Reshaping a minibinder for a bacterial YkgJ family cysteine cluster protein

Target sequence: MLDDSQCAPYKRIIIKLEDVRAEAKKNEKENFKFRTFLKCHANEDELDKQFLRLHKEFFADYDCSKCRNCCKMYKGSVPAEDIDRDAQYLEITPEQFIDTYLEKEEYGMNYQTKHMPCDFLQEDGNCKLGDCKPDSCKKYPYTDQPERLSSLLSILDTIEICPVAFEIFERLKKEYRFKARR

Starting binder: MKEETEELVRQFKKAVDEFRKKYHFTPEQEDQLDDIYLELSSRPHPEHGRAIRIMERILKEAR

Predicted structure:
């Protein structure tokens, strides 16, 4: 439970981290309709600029180390090419790294952490892998990446987890003046 | 990466093909599978989370 003296409300991120999944589920039909709307009407380059601007605006004062829903609600995905670097960073052998932390992903070519929450999430909100953490974790929730129009299913996944992605998507609906039946 | 994308698409098609041996999909489920295929074909693996989760749900619900 967060202390009131340490949890002043963020200016733009109103949703509480524990409410994100439930609120996104309430909005699920609307969100898929908005995805269809964007596919039919949005300009690809302008949508990328909108996402990037909102990403910078909404992340500007948000402290992800106090949330980490993304580390809590997924098994981490570790590319095979990262294993030697990660093992070296932790000062163990690649075999020990795999045996201790990883299993094969069900789909894809990567490994995943054995547990959820991610085995690399520490109590202070930092990742045990530090700067060696996977590129996918560094880029999550992908709201600043190019080609957003062809990645809207990925975005819809992130808004169920990340408070910042949730608020960005809600603001995007307002910027398009999108109105779906409630 | 292209190789990761091709492998994931292969795994998607394999799972769907195995399901079709015993079951069929509703028209709504077919529309969702089409969306998944498009997303998987156009994006690198790190951004495929929702598409994979939707596929898994469809396969479980159609049984």
């Amino acid at each position: 439970m967060l202390d009131d003296s340490q949890c002043a409300p963020y200016k733009r991120i109103i949703i509480k981290l524990e409410d994100v999944r439930a609120e996104a589920k309430k909005n699920e039909k609307e969100n898929f309709k908005f995805r269809t709307f964007l596919k039919c009407h949005a300009n690809e380059d302008e949508l990328d600029k909108q996402f990037l601007r909102l990403h910078k605006e909404f992340f500007a004062d948000y402290d992800c180390s106090k949330c980490r829903n993304c580390c809590k609600m997924y098994k981490g995905s570790v590319p095979a090419e990262d294993i030697d670097r990660d093992a070296q960073y932790l000062e163990i052998t690649p075999e020990q790294f795999i045996d201790t932390y990883l299993e094969k992903e069900e789909y894809g070519m990567n490994y995943q952490t054995k547990h959820m929450p991610c085995d690399f999430l520490q109590e202070d909100g930092n990742c045990k892998l530090g700067d060696c953490k996977p590129d996918s974790c560094k880029k999550y929730p992908y709201t600043d990446q190019p080609e957003r129009l062809s990645s809207l299913l990925s975005i819809l996944d992130t808004i169920e987890i990340c408070p910042v992605a949730f608020e960005i998507f809600e603001r995007l609906k307002k910027e398009y003046r999108f109105k779906a039946r409630r | 990466m292209k190789e990761e994308t091709e492998e994931l698409v292969r795994q998607f098609k394999k799972a769907v093909d195995e399901f079709r041996k015993k079951y069929h999909f509703t028209p709504e489920q077919e529309d969702q599978l089409d969306d998944i295929y498009l997303e998987l074909s156009s994006r690198p693996h790190p951004e495929h989370g929702r598409a994979i989760r939707i596929m898994e749900r469809i396969l479980k619900e159609a049984r």

All structures here are models, and every verdict on binding comes from a calculation on the modelled interface, not from an experiment.

What happens with aspartate in place of the binder's Glu47? This third-helix glutamate forms a salt bridge with the target's Arg148, hydrogen bonds to Ser151 and Ser154, and rests against Tyr142. Computed binding goes down, and the starting sequence remains the working design. The candidate has no reliable pose. Aspartate keeps the charge but is one carbon shorter, so reach probably matters here.

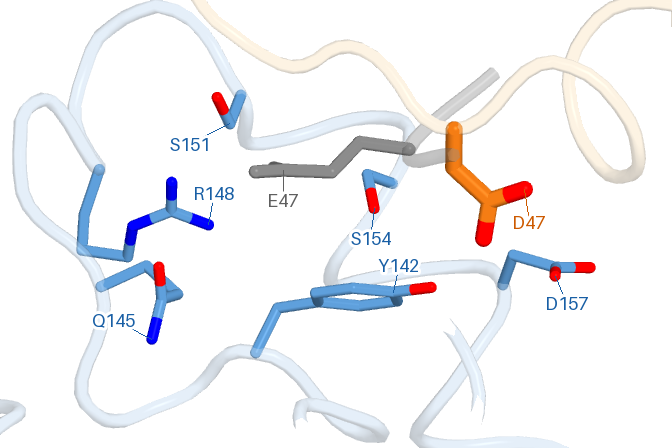
Aspartate in place of Glu47, overlaid on the earlier pose near Tyr142, Arg148 and Ser151, with the old side chain gray, the new one orange and target residues blue. Throughout, dashed lines are the polar contacts of just the one model drawn; only those that persist from model to model count as bonds in the text.

How does leucine fare in place of the binder's Glu39? From the second helix, the glutamate lies against the target's Ser151 and Leu153 and hydrogen bonds to the Leu153 backbone. The calculation disfavors the swap, and it is dropped. No dependable pose emerges. Leucine could pack here, but its side chain cannot accept a hydrogen bond, which may be the cost.

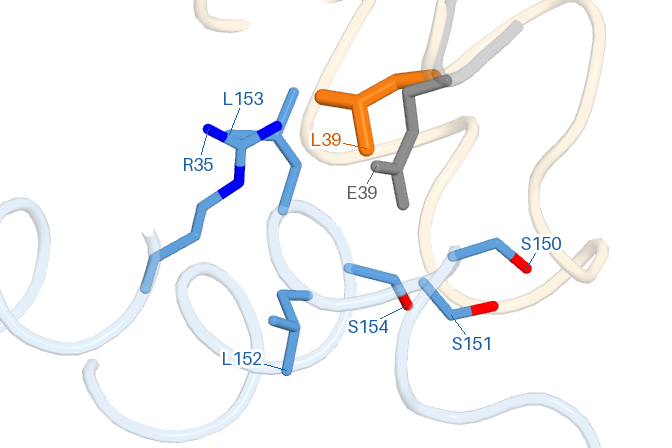
Leucine in place of Glu39, overlaid on the earlier pose beside target Ser151 and Leu153.

What about phenylalanine in place of the binder's Leu59, a third-helix residue with no lasting target contact? Computed binding goes up, and this becomes the working design. The ring has no lasting contact either. Elsewhere, binder Ala15 meets target Tyr107 and binder Asp35 pairs with target Lys39, so any benefit seems indirect.

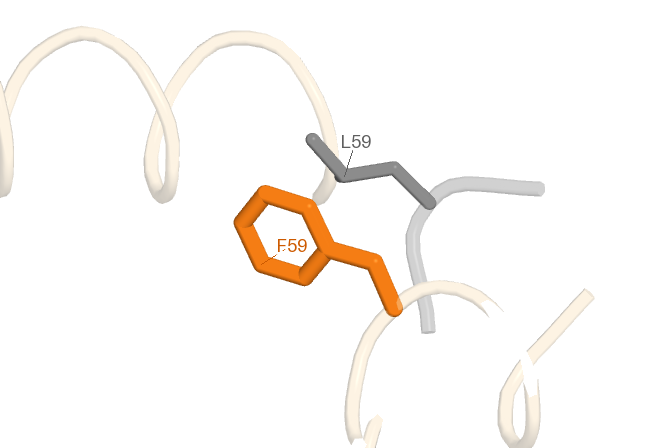
Phenylalanine in place of Leu59, with no target residue near enough to draw.

Next, what follows from histidine in place of the binder's Glu7, together with lysine in place of its Pro46? Glu7, in the first helix, touches target Met109. Pro46, early in the third, nestles against target Ser136, Lys139 and Tyr142, and its backbone hydrogen bonds to that tyrosine. The pair is predicted to weaken binding greatly and is discarded. The model cannot settle on a pose. A flexible, positive side chain beside target Lys139 is a plausible problem, though neither swap is tried alone.

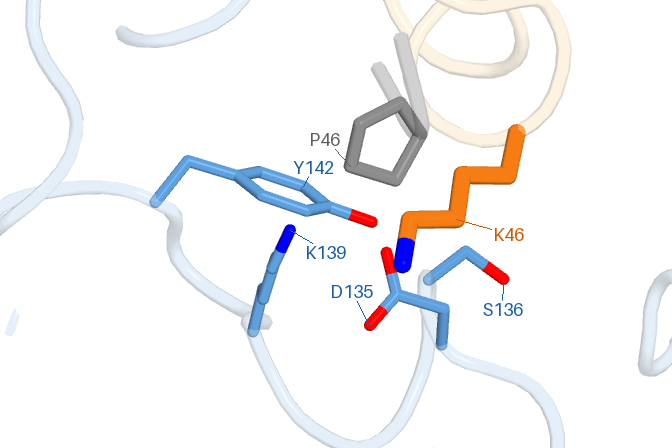
Lysine in place of Pro46, overlaid on the earlier pose near target Ser136, Lys139 and Tyr142.

What does histidine do in place of the binder's Gly49, which sits in the third helix without steady target contact? The calculation favors it, and it joins the working design. The ring packs against target Tyr74 and Ser77, apparently filling space that glycine leaves empty. A turn further along, binder Arg53 gains a hydrogen bond to the target's Lys75 backbone and a salt bridge with Glu105.

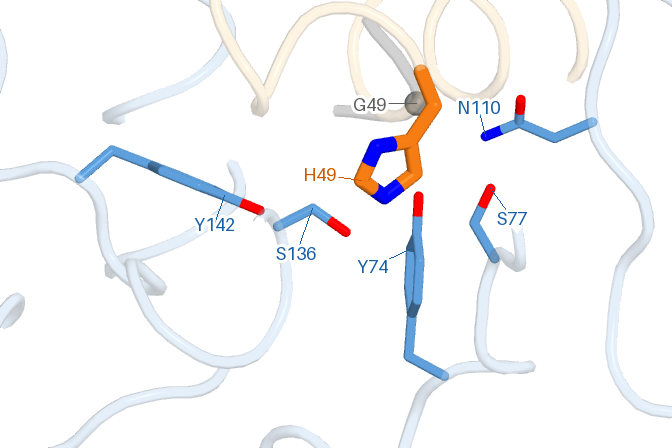
Histidine in place of Gly49, near target Tyr74 and Ser77.

How does the binder respond to threonine in place of His45 and leucine in place of Glu47? His45 touches target Pro146 and hydrogen bonds to Glu147, while the binder's glutamate still engages target Tyr142, Arg148 and Ser151. Computed binding drops sharply, so neither swap is kept. There is no trustworthy pose to inspect. Losing the charge that pairs with Arg148 would fit the sensitivity seen with aspartate, but threonine may share the blame.

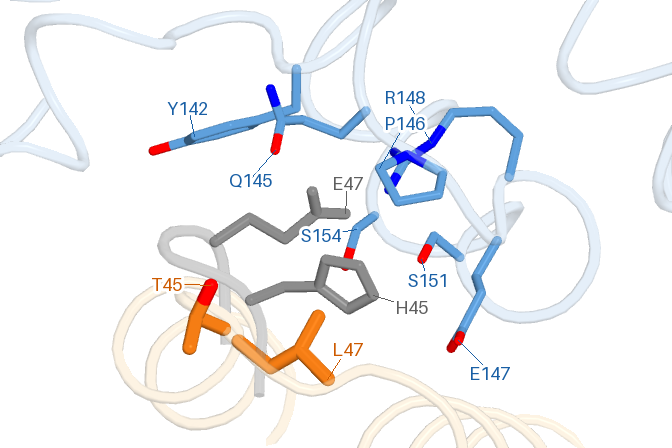
Threonine in place of His45 and leucine in place of Glu47, overlaid on the earlier pose near target Tyr142, Glu147 and Arg148.

What of leucine in place of the binder's Arg43, a loop residue that forms a salt bridge with target Glu147? This swap is predicted to strengthen binding and is carried forward. Leucine settles against target Ser150 and Ser151, and binder Glu39 gains a hydrogen bond to the target's Ser154 backbone. An exposed salt bridge competes with water, so close packing may be worth more here.

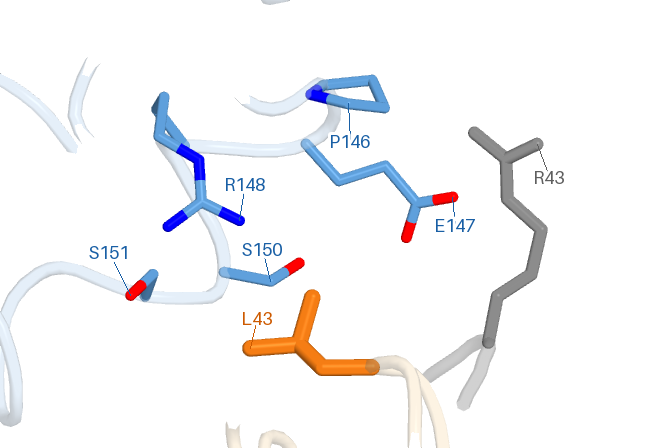
Leucine in place of Arg43, near target Glu147, Ser150 and Ser151.

What comes of tyrosine in place of the binder's Glu4, a first-helix residue close to the like charge of target Glu81? Computed binding is about the same, and the working design stands. Tyrosine removes the apparent repulsion and touches target Met109, yet neither change seems to count for much.

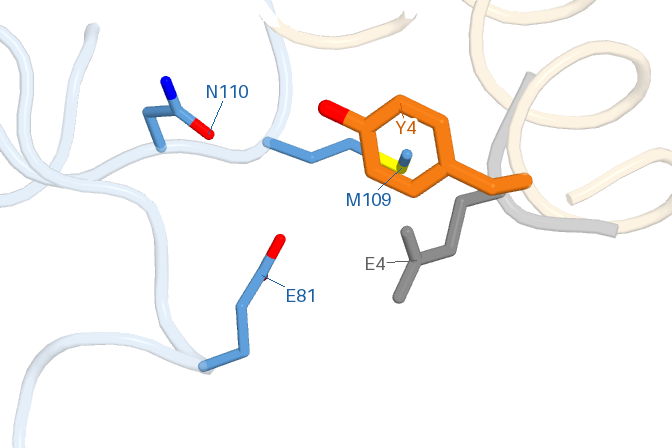
Tyrosine in place of Glu4, near target Glu81 and Met109.

How do histidine in place of Leu8 and serine in place of Asp31 affect the binder? Leu8, in the first helix, contacts target Gly108 and Met109, and Asp31, in the second, pairs with target Arg35. The calculation shows no real preference, and the swaps are left behind. Histidine keeps the Met109 contact, while serine only grazes Arg35. This salt bridge may be dispensable, perhaps because binder Asp35 offers a similar charge nearby.

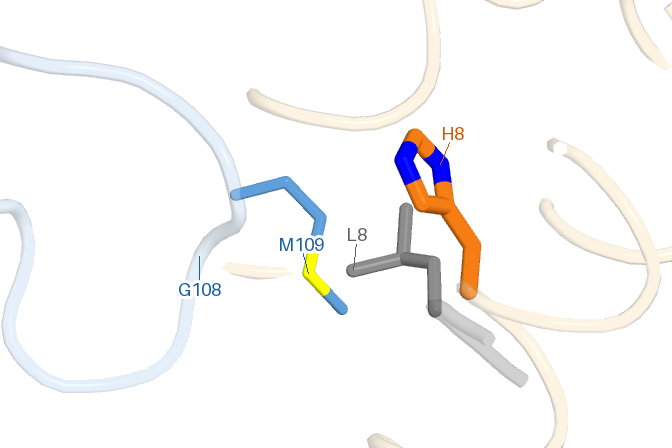
Histidine in place of Leu8, near target Gly108 and Met109.

What happens with phenylalanine in place of the binder's Glu39? The glutamate now touches target Ser151 and hydrogen bonds to both the backbone and side chain of Ser154. Computed binding falls a long way, and glutamate stays. The candidate lacks a convincing pose. As with leucine, a nonpolar side chain cannot make those hydrogen bonds, which suggests that this site needs an acceptor.

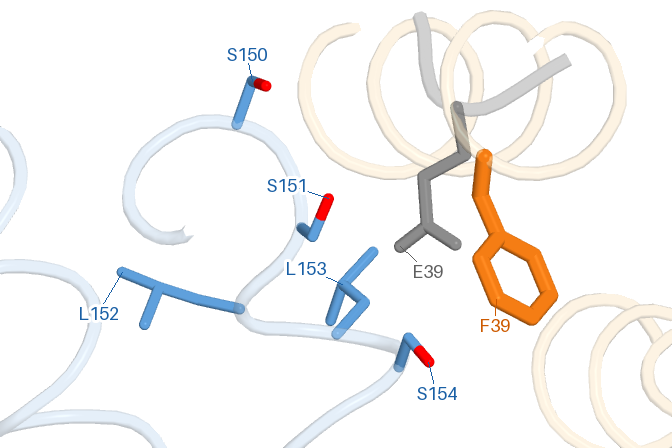
Phenylalanine in place of Glu39, near target Ser151, Leu153 and Ser154.

What about isoleucine in place of the binder's Arg53, which lies along target Tyr74 and hydrogen bonds to the Lys75 backbone? The calculation strongly disfavors it, leaving the working design unchanged. Isoleucine still touches Tyr74 and also meets target Asp157, but the hydrogen bond is gone, and some second-helix contacts go too. Arginine's long reach and polar tip probably suit this partly acidic patch better.

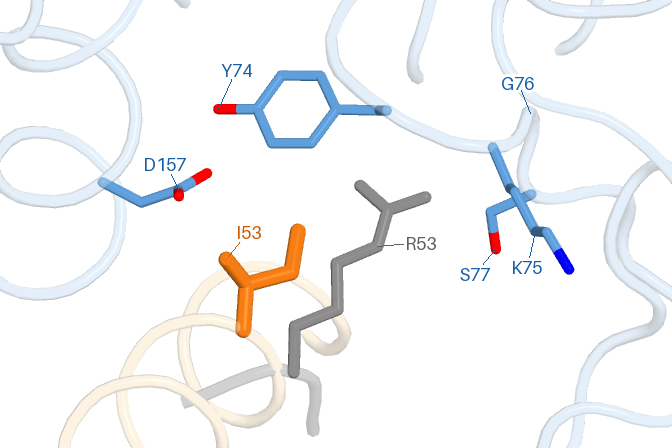
Isoleucine in place of Arg53, near target Tyr74, Lys75 and Asp157.

How does the binder fare with glutamine in place of His45 and tyrosine in place of Phe59? His45 now only brushes target Pro79 and Asn110, and Phe59 has come to rest on target Tyr107. Together the swaps are predicted to weaken binding substantially, and both are dropped. No reliable pose is found. The added hydroxyl might disturb nonpolar packing, but the earlier contacts do not reveal which swap is responsible.

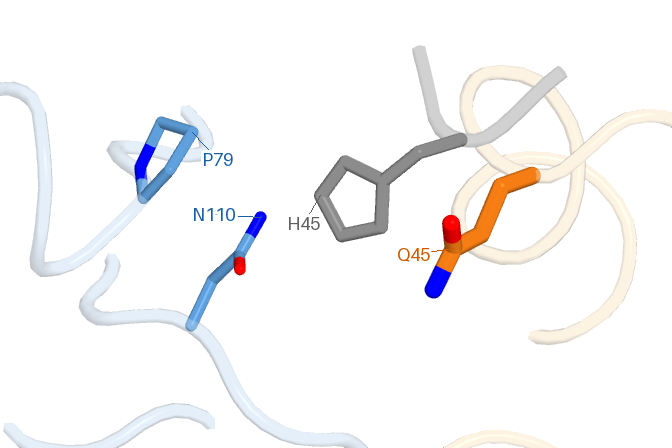
Glutamine in place of His45, near target Pro79 and Asn110.

What follows from serine in place of the binder's Lys2 and threonine in place of its Leu38? Lys2, at the chain's start, has no persistent target contact, while Leu38, in the second helix, leans on target Ser150. Computed binding rises, and both swaps enter the working design. Ser2 stays clear of the target and Thr38 hardly reaches Ser150, so the contacts leave the gain unexplained.

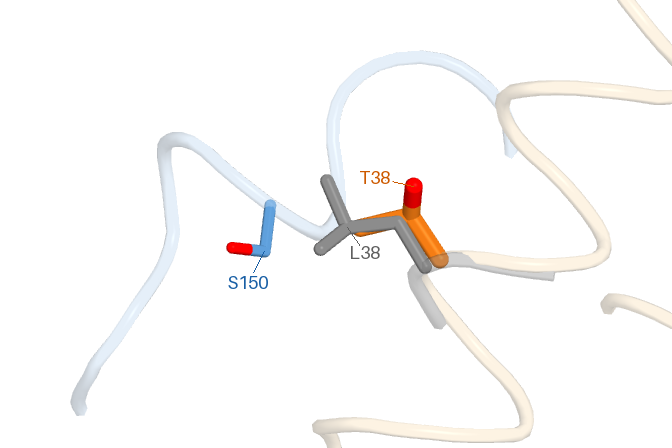
Threonine in place of Leu38, near target Ser150.

What is the effect of glutamate in place of the binder's His45, with glutamine in place of its Arg50? His45 skims target Pro79, Glu81 and Asn110. Arg50, in the third helix, packs against target Tyr142 and Ser154 and hydrogen bonds to Thr158, close to the like charge of Arg148. The calculation disfavors this candidate heavily, and it is set aside. Glu45 makes no steady contact. Gln50 keeps the packing but hydrogen bonds to target Asp157 instead. Arginine's length or charge may matter more than its nearness to Arg148, although the paired swaps leave this uncertain.

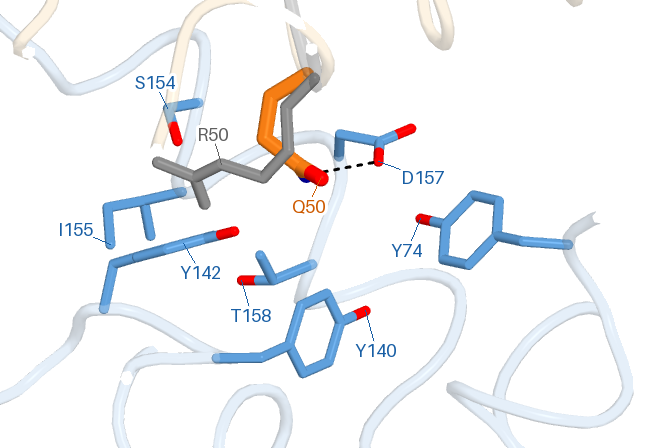
Glutamine in place of Arg50, near target Tyr142, Ser154, Asp157 and Thr158.

And what if glutamate in place of the binder's His45 comes with valine in place of its Ser42? Ser42, at the end of the second helix, barely reaches target Glu147 and Ser150, and His45 has the same light contacts as before. This pair is predicted to strengthen binding and becomes the working design. Val42 packs against Glu147 and Ser150, Glu45 just grazes target Asn110, and binder His49 gains a hydrogen bond to target Tyr74. Valine may fill a small gap, though its share of the gain is not isolated. Since Glu45 is tolerated here, Gln50 looks the likelier cause of the previous loss.

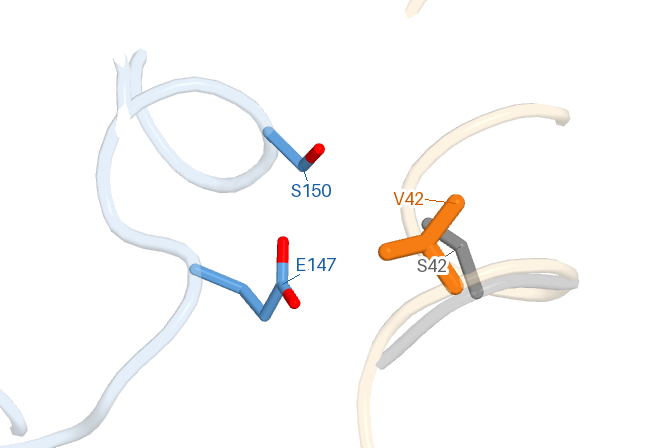
Valine in place of Ser42, near target Glu147 and Ser150.

This candidate is the best overall, with a confidently modelled interface and computed binding far above that of the start. It carries Ser2, Thr38, Val42, Leu43, Glu45, His49 and Phe59.

Final binder: MSEETEELVRQFKKAVDEFRKKYHFTPEQEDQLDDIYTELSVLPEPEHHRAIRIMERIFKEAR

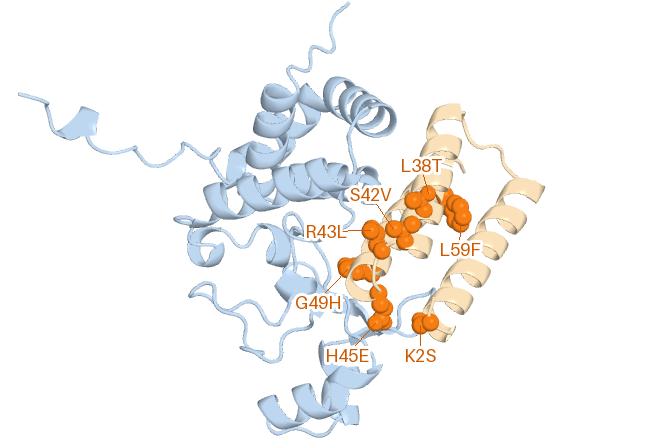
The final complex, with the target pale blue, the binder pale orange and the side chains that differ from the start as orange spheres.

The predictions favor a binder whose second and third helices carry polar anchors: a full-length glutamate at 47 for target Arg148, a hydrogen-bond acceptor such as glutamate at 39 for target Ser154, and arginine at 53 for the target's Lys75 backbone and Glu105. With less certainty, they favor keeping binder Pro46 and Arg50 against target Tyr142.

Around those anchors, the calculation prefers histidine at 49 against target Tyr74 and Ser77, and leucine at 43, probably with valine at 42, against target Glu147, Ser150 and Ser151. Phenylalanine at 59 seems to help indirectly. In the final model, binder Leu8, Ala15, Ile52 and Met55 surround target Tyr107, and binder Ile36 and Ile54 cover target Leu153, while positions 4, 8 and 31 appear to tolerate change. The swaps to avoid, by these predictions, are those that shorten Glu47 or put a nonpolar side chain at 39, 53 or, most likely, 47.